Interviewer: The target is small ribosomal subunit protein uS19 from Treponema pallidum, and the binder is a nanobody.

The target sequence is: MSRSVKKGPFVDKKLYKRVVEMNKAANQRNKKVIKSYSRCSTIIPEMVGFTISVHNGKSWIPVYITEEFVGHKLGEFSPTRVFRGHSGSDKKVGR

The starting nanobody is: EVQLVESGGGVVQPGGSLRLSCAASGFTFSDYTLYWYRQAAGIERELIASIYVLGFAYYVDSVKGRFTISRDNSENTMYLQMNSLRAEDTGLYYCAADNVFDDDSDDYWGQGTLVTVSS

Co-folded model of the target and the binder:
Amino acid sequence: MSRSVKKGPFVDKKLYKRVVEMNKAANQRNKKVIKSYSRCSTIIPEMVGFTISVHNGKSWIPVYITEEFVGHKLGEFSPTRVFRGHSGSDKKVGR
Amino acid sequence: EVQLVESGGGVVQPGGSLRLSCAASGFTFSDYTLYWYRQAAGIERELIASIYVLGFAYYVDSVKGRFTISRDNSENTMYLQMNSLRAEDTGLYYCAADNVFDDDSDDYWGQGTLVTVSS
Repeated sequence: MSRSVKKGPFVDKKLYKRVVEMNKAANQRNKKVIKSYSRCSTIIPEMVGFTISVHNGKSWIPVYITEEFVGHKLGEFSPTRVFRGHSGSDKKVGR
Repeated sequence: EVQLVESGGGVVQPGGSLRLSCAASGFTFSDYTLYWYRQAAGIERELIASIYVLGFAYYVDSVKGRFTISRDNSENTMYLQMNSLRAEDTGLYYCAADNVFDDDSDDYWGQGTLVTVSS
């Protein structure tokens, strides 16, 4: 995308891809759990019923998505800890 | 090869209705988030509605309650039902498509269909 054009609420593409994949799959365990670094993603109705573990810079905070969370950003439910010993690392290096 | 083609534009009185269509060829909509944009003279293109792969529809405030976006994947076509049209809705309406599964692909864009709301 060489030119940025507004597309509605921001949803990380990798996160949304996982939501779509898991909704299409027949799943015996019926677990809807995803890990994401995207604190800035807006919660959309298609995410309701998932548990999204949101990285807060230090640990994965599990967030069960309900209808009341729609419209909020994921980072609102994964608070940053006060302690400043975090690595500061960017976990996207693997791809 | 790959095309998005809008249709259904025209001249309508205030308070009237139009239904726009966006048909894809060379690819299928099923893995795409789809969008309607409009552009009035002298203004940058603005988003008006989005429809996500699993059916969530988003609308900007100025059209919420008056416009309805929908998709029919079997016909490879997206629609925009526009009701209670106002003069401010005049502009060139574009459809666009963004592949959910391909982070590297550019969005596809149509050429636009003109909507004129005038008394």

Where do they meet?

Designer: The site spans a target loop around Lys7, a helix running through Lys13, Tyr16 and Lys24, and a patch from Ile44 to Glu46. Numbering is sequential along each chain, not by an antibody scheme. The structures, and every verdict on binding, are computed rather than measured.

Interviewer: What happens with the nanobody edits F56H and D102Y?

Designer: Phe56 in CDR2 lies against target Ile44, Pro45 and Glu46, while the backbone of Asp102 in CDR3 hydrogen-bonds to target Lys13. The variant ranks far worse than the start. His56 loses the Glu46 packing, Tyr102 hardly reaches Lys13, and binder Gly55 loses its bond to Glu46. Either edit could be responsible.

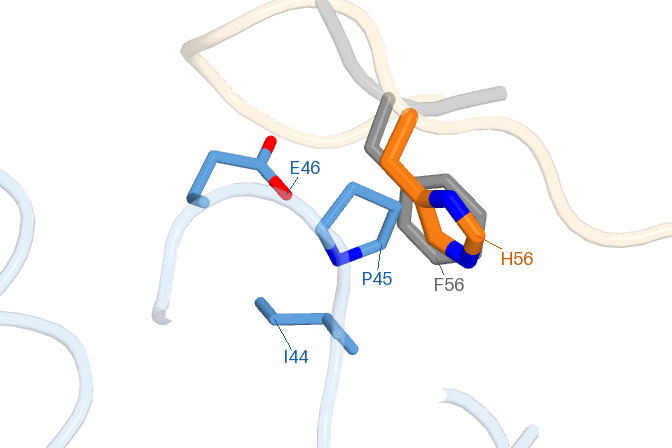
F56H beside target Ile44, Pro45 and Glu46, with the old side chain gray, the new one orange and target residues blue. Dashes in these pictures mark polar contacts in a single prediction; a bond that most other predictions lack is treated as absent in the text.

Interviewer: And L54K with D103Q?

Designer: Leu54 in CDR2 touches target Asn23 and Glu46; Asp103 in CDR3 only grazes target Lys13. The pair is predicted to impair binding. Gln103 bonds to the Lys13 backbone, but Lys54 loses Asn23 and the pose shifts, breaking hydrogen bonds to the target loop. That rearrangement may explain the cost.

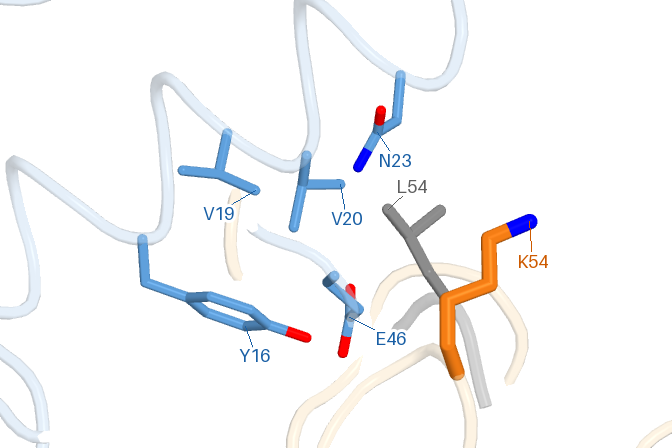
L54K with target Tyr16, Val20, Asn23 and Glu46.

Interviewer: What about Y52W?

Designer: Tyr52 in CDR2 rests against target Tyr16 and Ile44. This variant ranks better and becomes the current lead. Trp52 keeps both contacts and adds target Val11. The larger ring probably fills this hydrophobic patch more fully, outweighing a lost hydrogen bond from binder Ser50 to target Lys7.

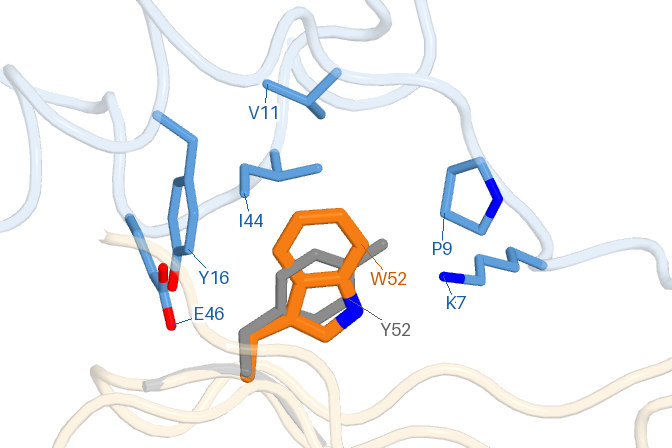
Y52W with target Val11, Tyr16 and Ile44.

Interviewer: How does V53R fare next door?

Designer: Val53 contacts target Tyr16 and Val20, and its backbone bonds to Tyr16. The edit is predicted to destabilize the complex greatly. Arg53 forms a salt bridge with target Glu46 but approaches the like charge of target Lys24. The Tyr16 bond disappears, as do those from binder Leu54 and Gly55 to Glu46, suggesting that arginine unseats the loop.

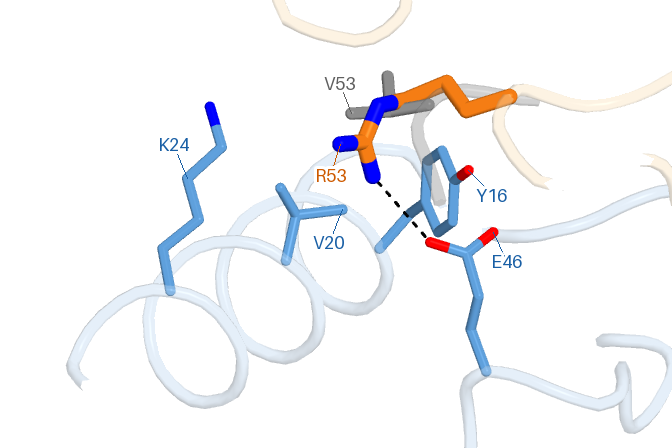
V53R among target Tyr16, Val20, Lys24 and Glu46.

Interviewer: What does F101Y do?

Designer: Phe101 in CDR3 lies along target Lys17, Val20 and Glu21. The ranking hardly moves. Tyr101 retains only Lys17, so the other two contacts may contribute little.

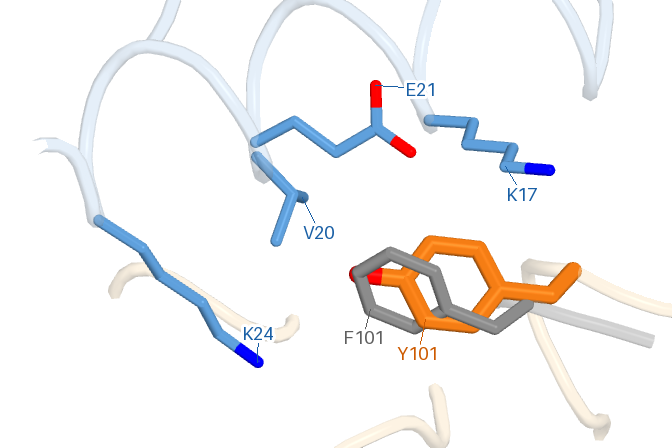
F101Y near target Lys17, Val20 and Glu21.

Interviewer: And D31S with F56Y?

Designer: Asp31 in CDR1 forms a salt bridge with target Lys24, and Phe56 now covers target Pro9 as well as Ile44 through Glu46. Predicted binding is about unchanged. Ser31 has no lasting contact, while Tyr56 keeps all but Pro9. The bridge seems dispensable, though new framework contacts could be compensating.

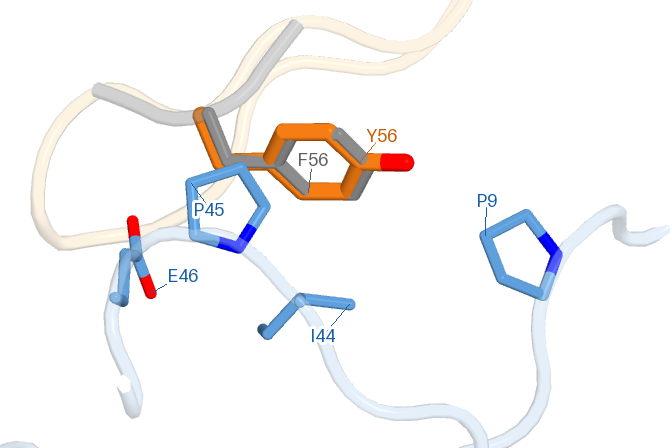
F56Y beside target Pro9, Ile44, Pro45 and Glu46.

Interviewer: What about F101Q?

Designer: This removes the ring that meets target Lys17, Val20 and Glu21. The variant ranks about level with the current lead. Gln101 makes just a backbone hydrogen bond to Lys17, which suggests that this position needs no aromatic side chain.

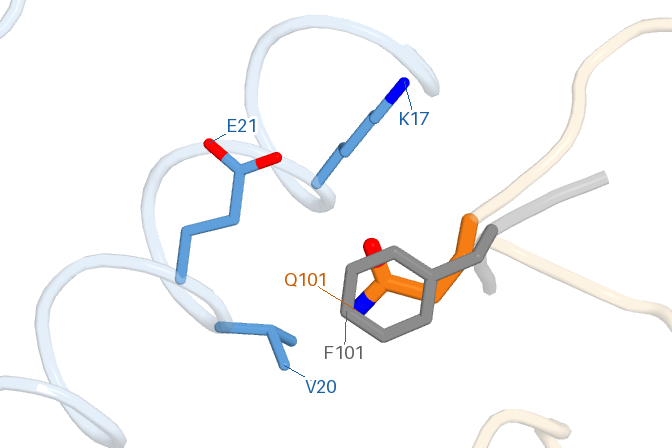
F101Q with target Lys17, Val20 and Glu21.

Interviewer: How about Y35W with D102Q?

Designer: Tyr35 in CDR1 touches target Lys7, and Asp102 bonds to target Lys13. Predicted stability stays much the same. Trp35 has no steady partner, but Gln102 preserves the Lys13 bond, plausibly because it comes from the backbone and needs no acidic side chain.

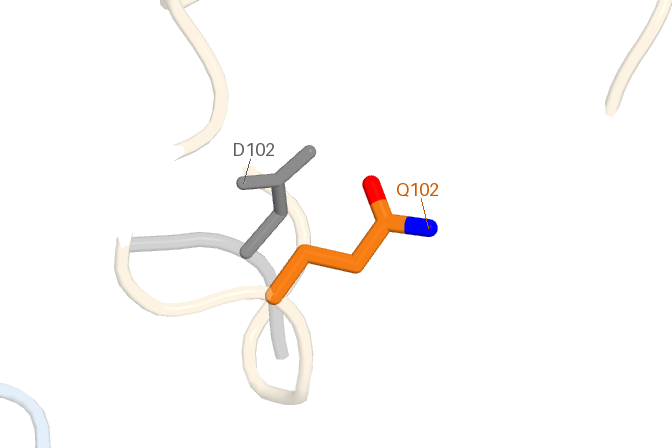
D102Q, with no target residue near enough to be drawn.

Interviewer: What comes of T33I and N99D?

Designer: Thr33 in CDR1 only brushes target Tyr16, and the backbone of Asn99 in CDR3 bonds to target Lys13. Together the edits rank slightly better, and both enter the current lead. Ile33 settles against Tyr16, while Asp99 keeps the bond. Added hydrophobic contact or a negative charge near the lysines could help; the variant cannot separate them.

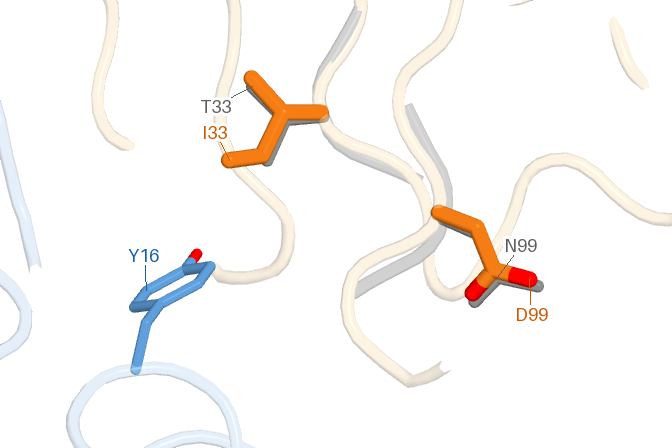
N99D and T33I, shown with target Tyr16.

Interviewer: And Y32H with D107L?

Designer: Tyr32 in CDR1 has no consistent target contact; Asp107 in CDR3 forms a salt bridge with target Lys7. The pair is predicted to improve binding slightly and is carried forward. His32 also stays clear of the target, and Leu107 leans on Lys7. The backbones of binder Asp104 and Ser105 gain bonds to target Lys13 and Lys7, respectively, so CDR3 may sit a little more snugly.

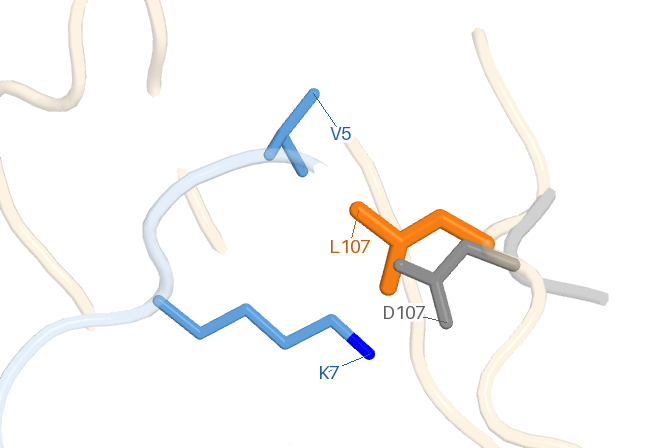
D107L near target Val5 and Lys7.

Interviewer: What about D102S with S105D?

Designer: Both old residues bond through their backbones, Asp102 to target Lys13 and Ser105 to target Lys7. There is no clear change in rank. Asp105 keeps its bond, while Ser102 scarcely meets Lys13. Other CDR3 contacts with that lysine may cushion the loss.

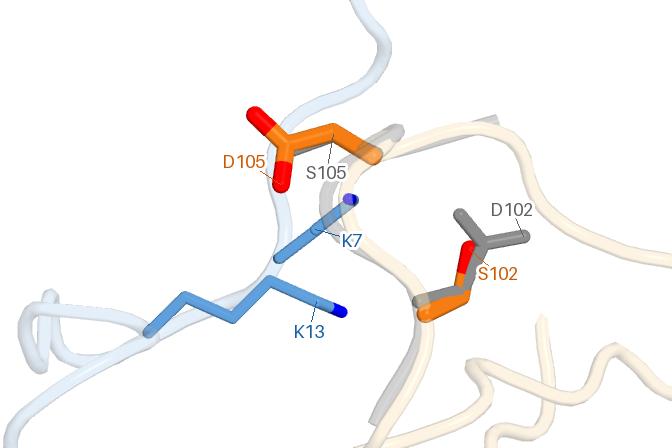
S105D and D102S with target Lys7 and Lys13.

Interviewer: What if L107D restores the aspartate?

Designer: Leu107 rests on target Lys7. Reverting it leaves the ranking about the same, and the current lead keeps leucine. The salt bridge returns, so either way of meeting lysine, by its hydrocarbon stem or its charged tip, appears acceptable. The earlier slight gain therefore cannot be credited to leucine alone.

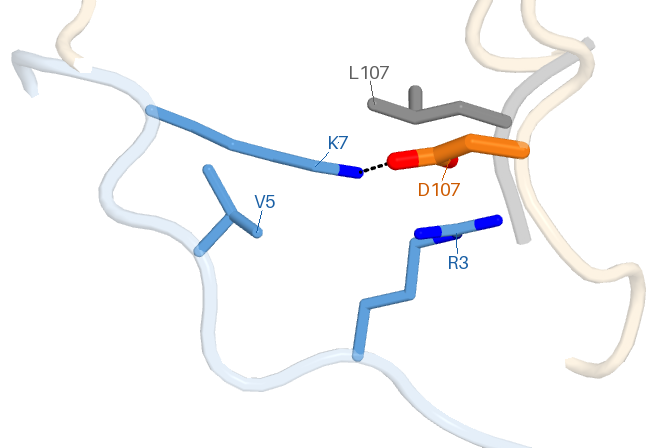
L107D with target Arg3, Val5 and Lys7.

Interviewer: How do L54V and V100R fare?

Designer: Leu54 meets target Asn23 and Glu46, and Val100 in CDR3 meets target Tyr16 and Lys17. The variant ranks worse. Val54 keeps its contacts and adds target Val20. Arg100 trades Lys17 for Val20 and comes close to target Lys24. Charge repulsion is a plausible cause, although neither edit is isolated.

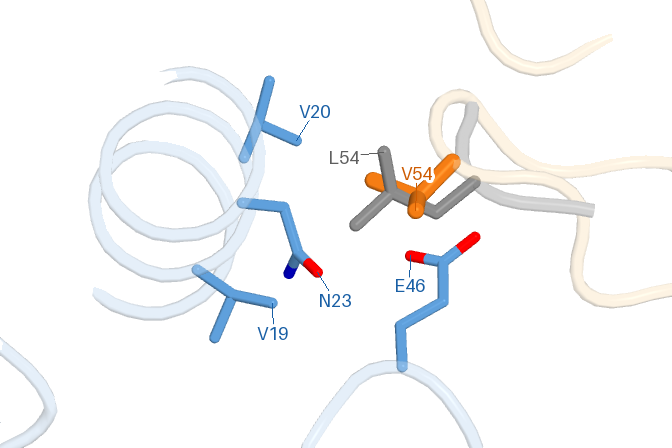
L54V beside target Val19, Val20, Asn23 and Glu46.

Interviewer: And V100W with D104W?

Designer: Val100 sits on target Tyr16 and Lys17, while the Asp104 backbone bonds to target Lys13. Binding is predicted to hold about steady. Trp100 keeps both partners and adds Lys13, and Trp104 touches target Arg3 instead. Binder Phe101 loses its helix contacts, so gains and losses may cancel.

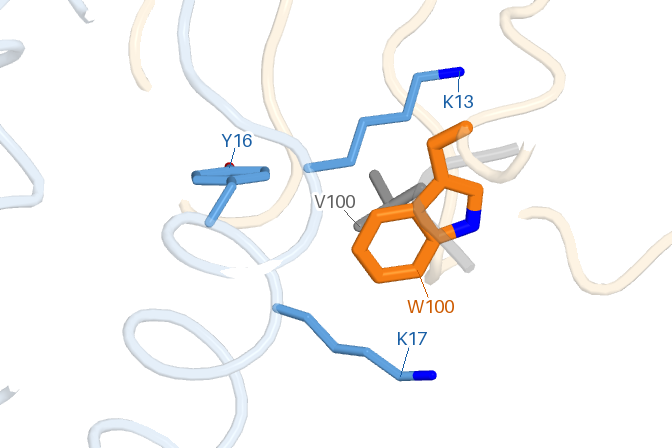
V100W with target Lys13, Tyr16 and Lys17, the old binder laid onto the new pose.

Interviewer: What happens with W52Y and D99N?

Designer: Trp52 spans target Val11, Tyr16 and Ile44, and the Asp99 backbone bonds to target Lys13. These reversions are predicted to destabilize the complex. Asn99 retains the bond, but Tyr52 loses Val11, and binder Phe56 loses target Pro9. Given the result for Y52W alone, the smaller ring probably accounts for at least part of this.

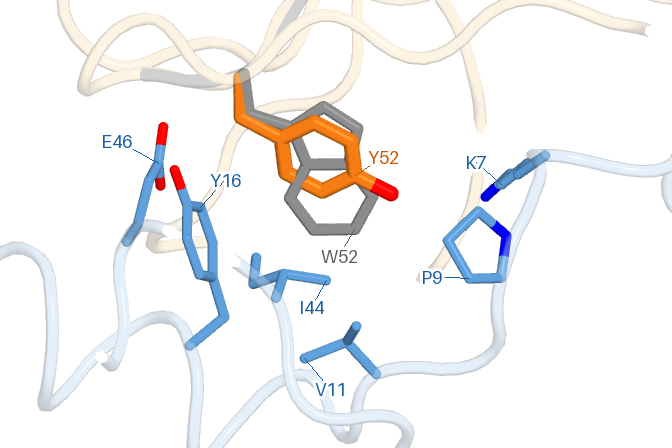
W52Y among target Pro9, Val11, Tyr16 and Ile44.

Interviewer: And W52L with S105D?

Designer: Trp52 has those same three partners, and the Ser105 backbone bonds to target Lys7. This variant ranks far worse. Asp105 keeps its bond, whereas Leu52 touches target Tyr16 and Glu46 but gives up Val11 and Ile44. Binder Phe56 also loses target Pro9 and Ile44. Since S105D is tolerated in another pairing, losing the broad ring is the likelier cause.

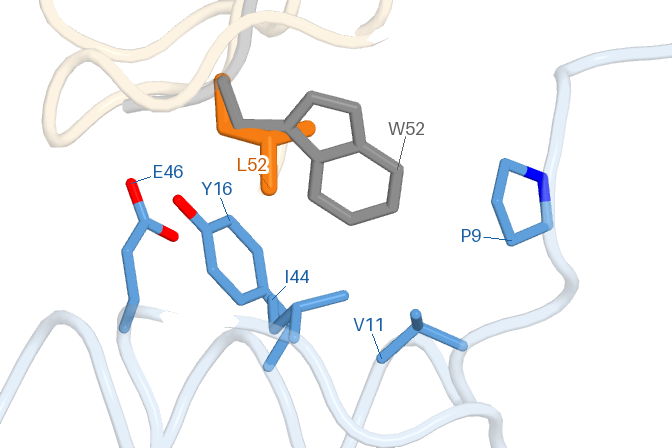
W52L with target Val11, Tyr16, Ile44 and Glu46.

Interviewer: What does L54H do?

Designer: Leu54 touches target Asn23 and Glu46, with a backbone bond to the latter. Histidine ranks about equally. It preserves all of that and adds target Val20, suggesting room for different side chains provided the backbone stays seated.

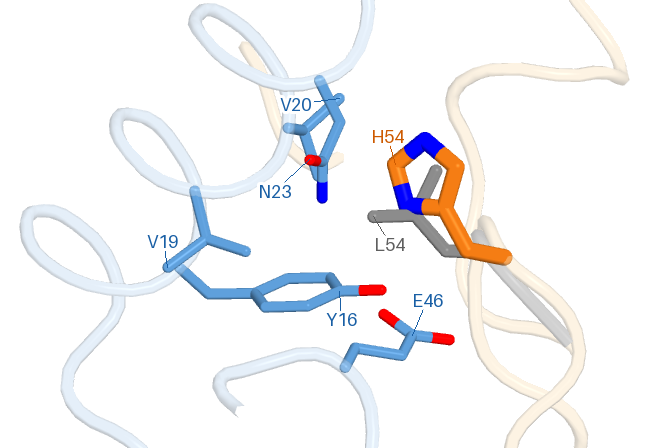
L54H near target Val20, Asn23 and Glu46.

Interviewer: How about D106H?

Designer: Asp106 in CDR3 has no persistent contact with the target. Predicted binding is essentially unaffected. His106 has none either, which probably explains the tolerance, although nearby hydrogen bonds rearrange.

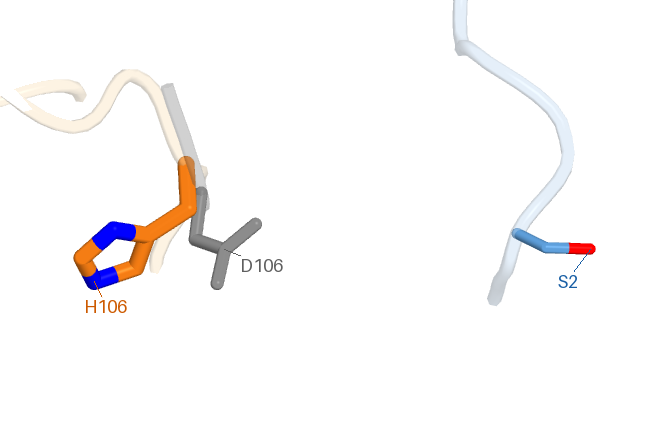
D106H with target Ser2.

Interviewer: And V53N with D99W?

Designer: Val53 lies against target Tyr16 and Val20, and Asp99 bonds to target Lys13. The pair is predicted to impair binding. Both new residues keep those contacts. Binder Phe101 loses target Val20 and Glu21, but that is tolerated elsewhere, so the contacts do not explain the result. A polar amide in a hydrophobic spot, or bulk and lost charge at position 99, might contribute.

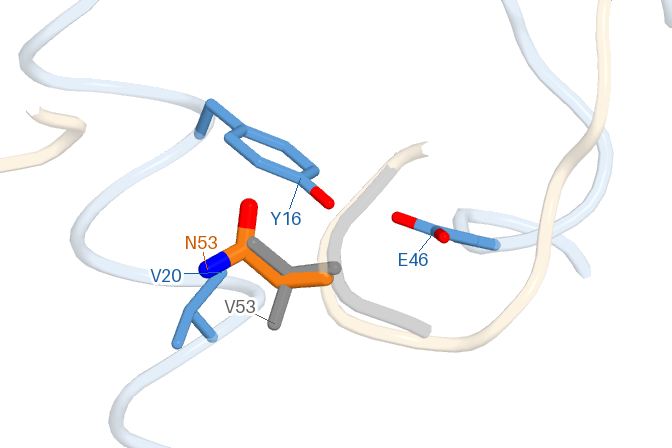
V53N beside target Tyr16, Val20 and Glu46.

Interviewer: Which design stands as the best overall?

Designer: The current lead, carrying Y32H, T33I, Y52W, N99D and D107L. It ranks far better than the start, and its interface is predicted with confidence.

Its sequence is: EVQLVESGGGVVQPGGSLRLSCAASGFTFSDHILYWYRQAAGIERELIASIWVLGFAYYVDSVKGRFTISRDNSENTMYLQMNSLRAEDTGLYYCAADDVFDDDSDLYWGQGTLVTVSS

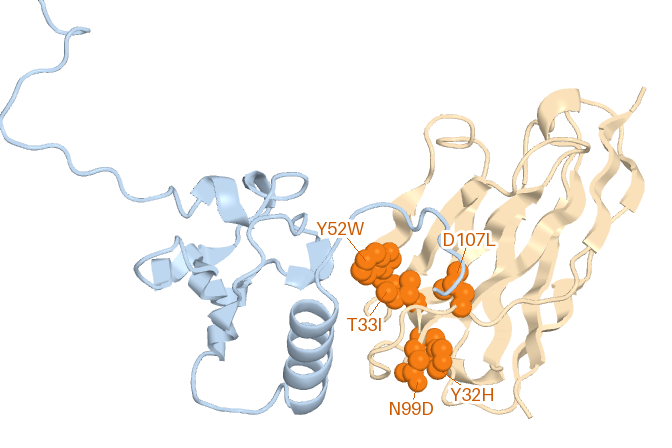
The whole final complex, with the target pale blue, the binder pale orange and side chains that differ from the start as orange spheres.

Interviewer: So what does this target want from a binder?

Designer: The predictions most clearly favor a broad aromatic at binder position 52, where tryptophan reaches target Val11, Tyr16 and Ile44. Around it, they favor a small hydrophobic valine at 53, phenylalanine or tyrosine at 56, and a CDR2 backbone placed to hydrogen-bond with target Glu46. Isoleucine at 33 and aspartate at 99 add a little as a pair.

CDR3 meets target Lys7 and Lys13 through backbone bonds and the salt bridges of binder Asp98, which no variant tests. Binder positions 101, 106 and 107 accept quite different side chains, and 54 takes histidine as readily as leucine.

The predictions argue against shrinking residue 52 or disturbing the CDR2 backbone. They also disfavor long, positive side chains facing the lysine-bearing target helix. That is clearest for arginine at 53, and is suggested, though only by paired edits, for lysine at 54 and arginine at 100.